# Design review of a minibinder for a SocA-like Panacea domain protein

The starting design was a helical minibinder of 77 residues, modelled against an antitoxin SocA-like Panacea domain-containing protein from Ligilactobacillus.

Starting design: SEAARLLRLLEEGRLTARVLAEAFHVAGFGPDPATIDPEDFRMLAADVAHYSPEQREKMARFLKRELRKLLREMARQ

Target: MNKINIQNPIAVANFVIETANEENNPVTNLKLQKVLFFLQGYCLNKYNTPLIEGDFAKWQYGPVEEDVYREFKTLGSSLLTSPSITLKRTLDGTITLKKERIDLESNILAELKNVVKKIISKQAWELVELTHNHASWNDFKNDIFQRNVQDYSDEEIKECFSDNMTELGIDDE

Folding the sequences together gives this model.
Amino acid sequence: MNKINIQNPIAVANFVIETANEENNPVTNLKLQKVLFFLQGYCLNKYNTPLIEGDFAKWQYGPVEEDVYREFKTLGSSLLTSPSITLKRTLDGTITLKKERIDLESNILAELKNVVKKIISKQAWELVELTHNHASWNDFKNDIFQRNVQDYSDEEIKECFSDNMTELGIDDE
Amino acid sequence: SEAARLLRLLEEGRLTARVLAEAFHVAGFGPDPATIDPEDFRMLAADVAHYSPEQREKMARFLKRELRKLLREMARQ
Repeated sequence: MNKINIQNPIAVANFVIETANEENNPVTNLKLQKVLFFLQGYCLNKYNTPLIEGDFAKWQYGPVEEDVYREFKTLGSSLLTSPSITLKRTLDGTITLKKERIDLESNILAELKNVVKKIISKQAWELVELTHNHASWNDFKNDIFQRNVQDYSDEEIKECFSDNMTELGIDDE
Repeated sequence: SEAARLLRLLEEGRLTARVLAEAFHVAGFGPDPATIDPEDFRMLAADVAHYSPEQREKMARFLKRELRKLLREMARQ
């Protein structure tokens, strides 16, 4: 039985970064954010379940998961060629390396990898244009520009994805 | 007009992150550059900096189409 359950946002970000690197199409933070948003929409649409724990804020250039933004925020110009790996001190005082990773069955991971591959075939500005033309962003444009707006709801994320899935090259099968 | 100025810059191959932000605003997709969120703009600028010539041209063609459409609409008014 194929099941999605909610995952750590950094784990999903690491998955996207690794997939993009395998495709020789590394992402920036901007592109990463849009890929995560549409991947969330895919899971909400197909599985009626969010993939990514947390919310997407409505920023001036589209949706942003702020924990992921802060994690990969650097000097501002880097293609993301490596996943986030952190140092963790265990209770016995040793220091280990921790990479957050998705904990899902391999057939689900393969499915999600194929979805990511399709989304990253578009440039970030194309993904931004899809979100900006959708009512979930467009109806709130003035509030977004004034920085007085609520985050995306799950229904808005799902609708934005499903209304754009043909343009993204993703079938609802 | 601002649309005509931006169209000329794009036709000359002048596609900087700033020109992109201005064109996005005039085409109705983005905020006024004068009030733009610096963190949001930094992400946009960083992304555009990595574009290949082919990627820049695709974006430029899209923006030129939108600006020409706007200029036609303004002429009908």

On binder helix 3, Met43, Leu44 and Asp47 covered a patch including target Thr28, Leu30, Trp59 and Tyr61. Binder Phe24, Tyr51, Met59 and Phe62 gathered around target Trp125, while binder Phe29, on helix 2, lay against target Glu129 and His132.

Nothing here was made or tested; both structures and binding effects were computed. Each mutant was built on and compared with the working design, the best up to that point. All changes were in the binder.

## Asp40Ile/Gln55Asn

Asp40Ile/Gln55Asn was predicted to be strongly damaging. Isoleucine rested on target Trp59 and Tyr61, which aspartate had only grazed, and asparagine still hydrogen-bonded to target Gln123. However, binder Lys58 lost its salt bridge to target Glu126. That loss may have contributed, but neither change could be blamed individually.

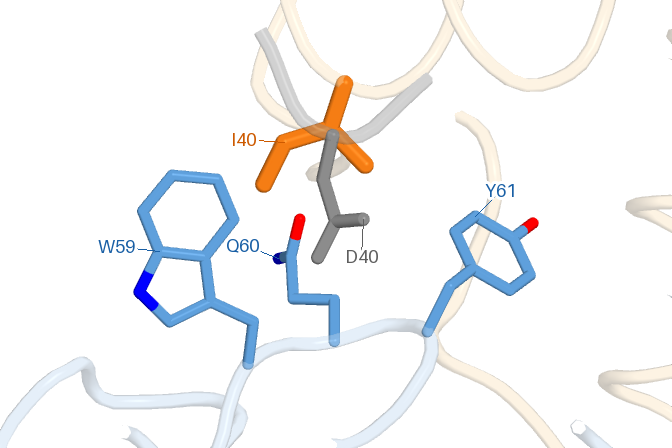
Asp40Ile, with the old side chain in gray, the new in orange, and target Trp59, Gln60 and Tyr61 in blue. These views use one predicted model apiece and draw its polar contacts as dashes; only those that persist from model to model count as bonds in the text.

## Ala46Tyr/His50Arg

With Ala46Tyr/His50Arg, computed binding went down sharply. Tyrosine reached target Ser77, and arginine kept histidine's contact with target Leu79. Nearby, binder Asp47 lost its hydrogen bond and packing with target Thr28, and binder Met43 left target Tyr69. The larger side chains may have disturbed the seating of helix 3.

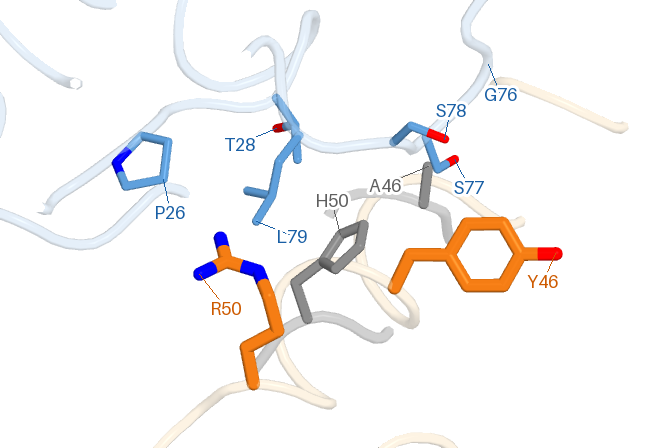
Ala46Tyr/His50Arg beside target Thr28, Ser77 and Leu79.

## Asp40Ile/Phe41Ile

Asp40Ile/Phe41Ile lowered computed binding considerably. Binder Ile40 settled against target Tyr61, while position 41 only brushed that ring before and after. The contacts did not explain so large a drop.

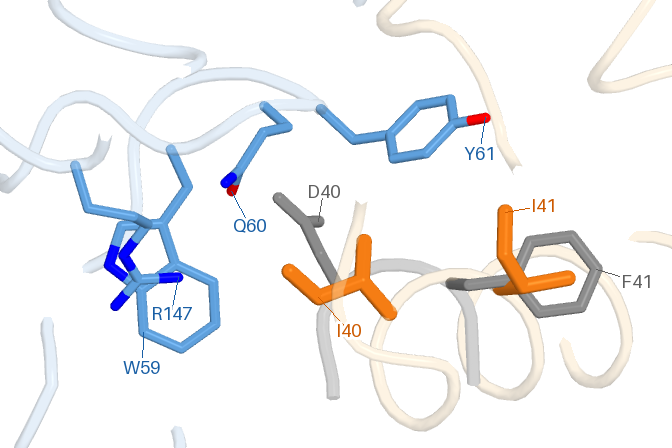
Asp40Ile/Phe41Ile with target Trp59, Gln60, Tyr61 and Arg147.

## Thr16Ser/Asp40Pro

Thr16Ser/Asp40Pro was predicted to be advantageous and became the working design. Proline sat against target Gln60 and Tyr61, where aspartate had made little contact, and binder His25 gained a hydrogen bond to that tyrosine. Proline often suits the first turn of a helix, and its ring can nestle against aromatic side chains. Position 16 made no lasting target contact, so proline was the likelier cause, although it was never isolated.

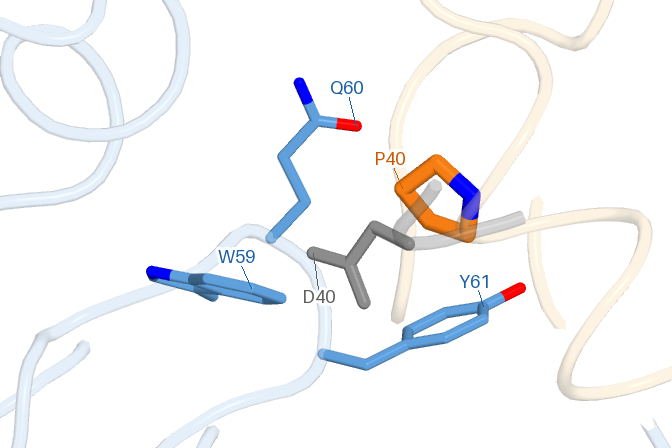
Asp40Pro beside target Trp59, Gln60 and Tyr61.

## Phe29Tyr

Phe29Tyr was predicted to be tolerated, with no clear gain, and was not kept. Either ring lay against target Glu129 and His132, and the backbone hydrogen bond to that histidine remained. The added hydroxyl apparently offered little.

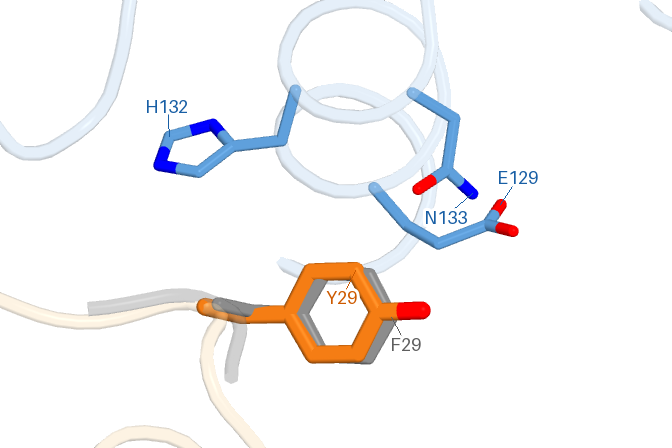
Phe29Tyr with target Glu129, His132 and Asn133.

## Asp37Glu/Tyr51Asp

Computed binding went down steeply with Asp37Glu/Tyr51Asp. Glutamate preserved the salt bridge to target Arg147, but aspartate at 51 gave up tyrosine's packing on target Trp125. Binder Phe24 also left that tryptophan, and binder His25 lost its bond to target Tyr61. Placing a short, charged side chain beside an aromatic surface was plausibly the costlier change.

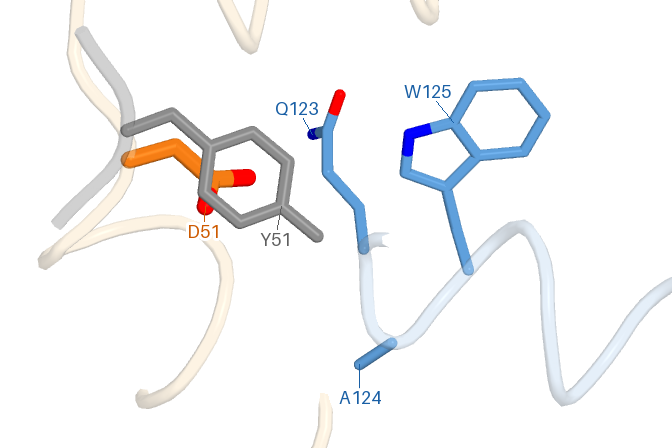
Tyr51Asp near target Gln123, Ala124 and Trp125.

## Phe62Val

On its own, Phe62Val was predicted to be severely damaging. Phenylalanine had reached from helix 4 to target Trp125 and Glu129. With valine, the binder sat differently and this position merely skimmed target Ser82. The large ring probably helped fix the binder's orientation, and valine is also less suited to helices.

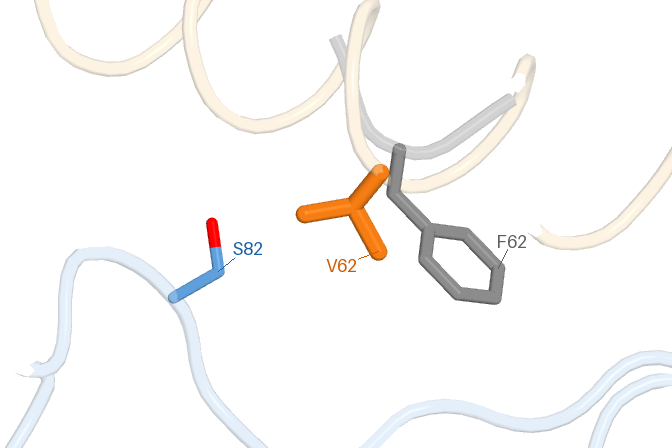
Phe62Val near target Ser82, with the old binder laid onto the new pose.

## Tyr51Met/Glu66Arg

Computed binding went up with Tyr51Met/Glu66Arg, and both changes entered the working design. Methionine kept the contact with target Trp125 that aspartate had lost, suggesting that nonpolar packing sufficed there without a ring. Arginine just reached target Glu129, whereas glutamate had had no regular partner, and a positive charge should suit that acidic neighbour. Binder Pro31 and Ile36 also gained packing on target Tyr61, though binder His25 lost its bond there. Credit could not be divided between the changes.

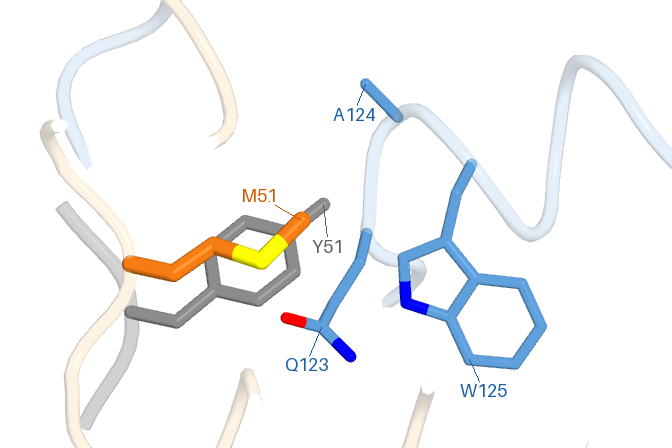
Tyr51Met near target Gln123, Ala124 and Trp125.

## Asp47Glu

Asp47Glu was predicted to be highly damaging. Glutamate still hydrogen-bonded to target Thr28, but its packing moved from target Thr28 and Leu30 to target Ala124. Since the charge was unchanged, the extra methylene probably spoiled a close fit.

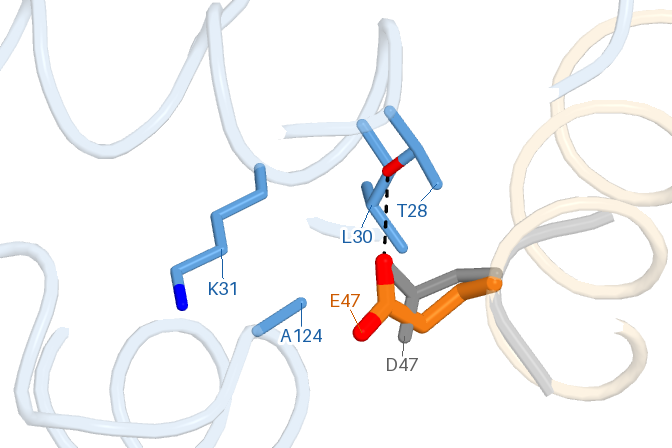
Asp47Glu among target Thr28, Leu30, Lys31 and Ala124.

## Ile36Thr/Gln55Ser

Ile36Thr/Gln55Ser left computed binding about level and was not carried forward. Threonine gave up isoleucine's packing on target Gln60 and Tyr61, and serine kept only a trace of glutamine's contact with target Gln123. These contacts appeared dispensable.

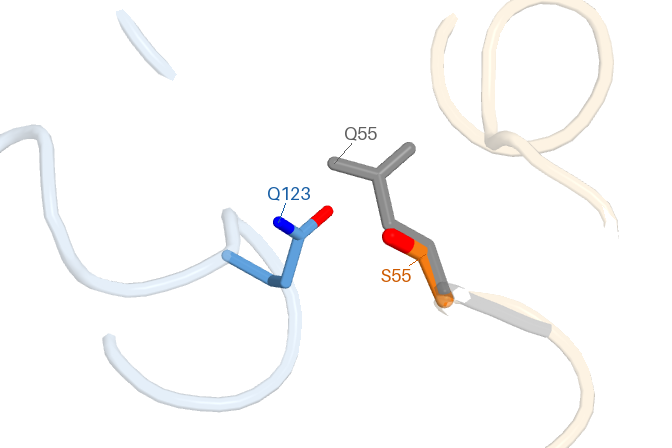
Gln55Ser beside target Gln123.

## Met43Leu/Asp47Ser

For Met43Leu/Asp47Ser, computed binding went far down. Methionine had lain against target Asn29, Leu30, Trp59 and Tyr69, and aspartate had hydrogen-bonded to target Thr28. The mutant could not be placed reliably, so its contacts were unknown. Shortening both side chains may have undermined the middle of helix 3's binding face.

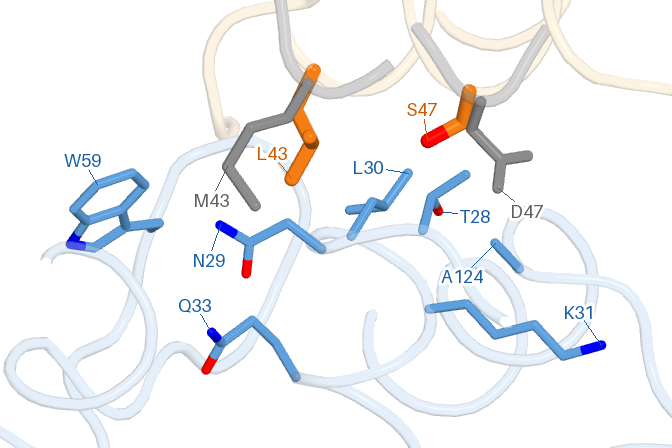
Met43Leu/Asp47Ser laid onto the earlier design's pose, near target Thr28, Asn29, Leu30 and Trp59.

## Asp37Leu/Ala46Arg

Asp37Leu/Ala46Arg was predicted to be very damaging. Leucine could not reproduce aspartate's salt bridge to target Arg147, and arginine may have been too bulky where alanine had met target Ser77. Both explanations remained tentative because no trustworthy bound arrangement emerged.

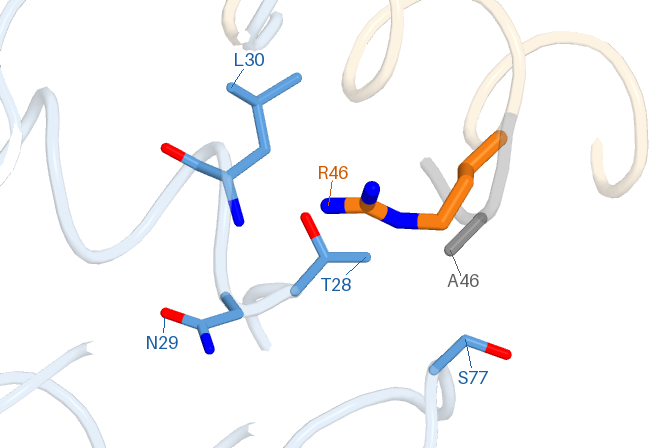
Ala46Arg laid onto the earlier design's pose, near target Thr28, Asn29, Leu30 and Ser77.

## Gly28Thr

Gly28Thr was predicted to be advantageous and joined the working design. On helix 2, glycine had scarcely reached target Lys141. Threonine made a backbone hydrogen bond to it and leaned on target His132. Binder Phe24 regained target Trp125, binder His25 bonded again to target Tyr61, and binder Phe29 moved from target Glu129 and Asn133 to target Gln60. A small side chain seemingly filled unused space and resettled its neighbours.

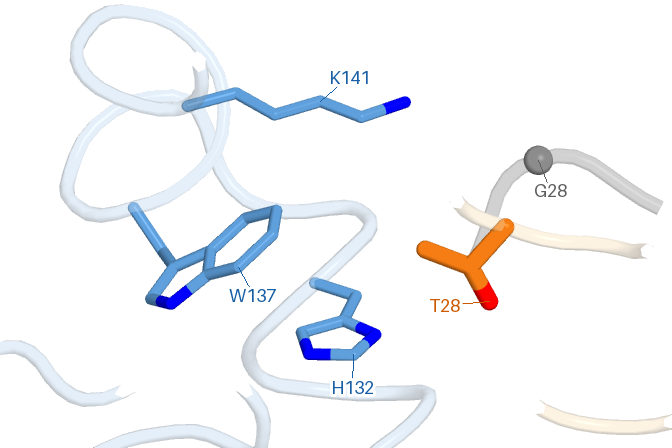
Gly28Thr with target His132, Trp137 and Lys141.

## Thr28Ile/Leu44Pro

Thr28Ile/Leu44Pro sent computed binding down markedly. Isoleucine still touched target His132 but lost the backbone bond to target Lys141, while proline lost leucine's contact with target Tyr61. The binder shifted, and its Phe29 left target Trp137 and Lys141. Proline deeper within helix 3 than position 40 may have distorted it, though isoleucine could also have contributed.

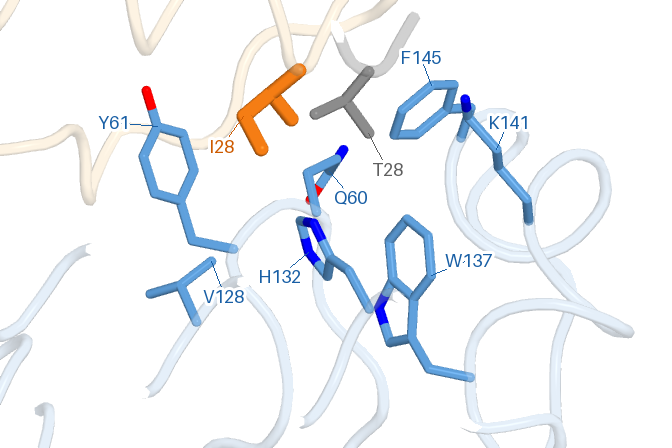
Thr28Ile among target Tyr61, His132, Trp137 and Lys141.

## Gln55Leu

Gln55Leu was predicted to be tolerated, and the working design stayed as it was. Leucine rested on target Gln123 as glutamine had, suggesting that the amide was unnecessary.

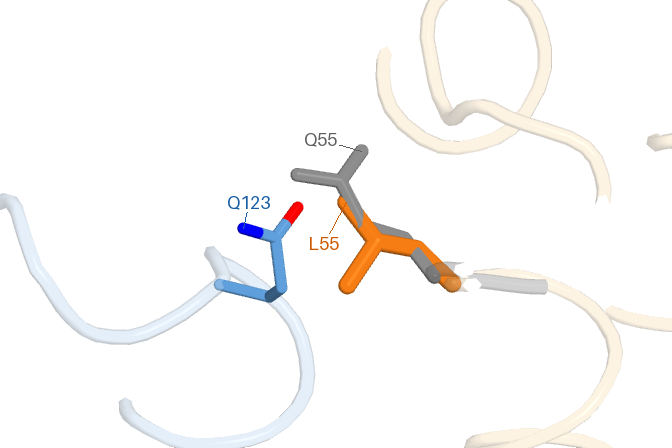
Gln55Leu beside target Gln123.

## Asp47Pro/His50Leu

Computed binding went down greatly with Asp47Pro/His50Leu. Proline lost aspartate's hydrogen bond to target Thr28 and its packing on target Leu30. Leucine stayed against target Leu79 but could not replace histidine's bond to the backbone of target Ser77. Binder Thr35 and Asp37 also lost backbone bonds to target Gln60, perhaps because proline bent helix 3.

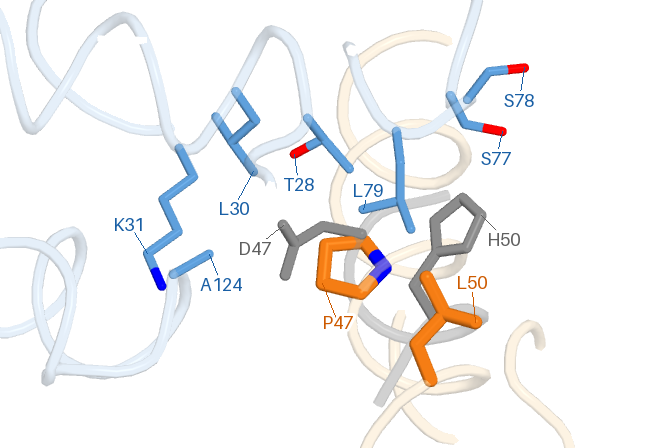
Asp47Pro/His50Leu with target Thr28, Leu30, Ser77, Leu79 and Ala124.

## Thr16Ser/Gly28Thr/Asp40Pro/Tyr51Met/Glu66Arg

The best design carried these five changes. Its computed binding was far better than that of the starting design, and its interface was predicted with confidence.

Final design: SEAARLLRLLEEGRLSARVLAEAFHVATFGPDPATIDPEPFRMLAADVAHMSPEQREKMARFLKRRLRKLLREMARQ

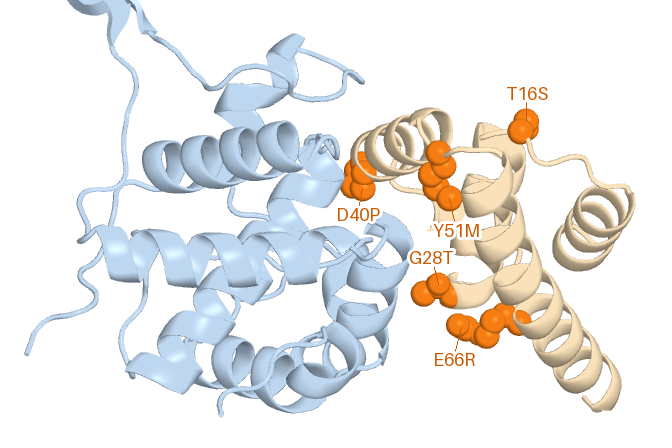
The whole final complex, with the target pale blue, the binder pale orange and the changed side chains as orange spheres.

## What the predictions favored

The predictions favored an unbroken helix 3, with nonpolar Met43 and Leu44 over target Leu30, a short acidic side chain at 47 bonding to target Thr28, and binder His50 reaching the backbone of target Ser77. Target Trp125 was best covered by hydrophobic side chains, supplied by binder Phe24, Met51, Met59 and Phe62. Compact residues suited binder positions 28 and 40: threonine against target His132, and proline against target Trp59 to Tyr61. Around these patches, binder Asp37, Lys58 and Arg66 formed salt bridges with target Arg147, Glu126 and Glu129, respectively.

There was predicted latitude for tyrosine at binder position 29, threonine at 36, and serine or leucine at 55. The clearest changes to avoid were Asp47Glu and Phe62Val, each tried alone. Paired changes also argued, less directly, against isoleucine at 40, bulky residues at 46, aspartate at 51 and proline at 44 or 47.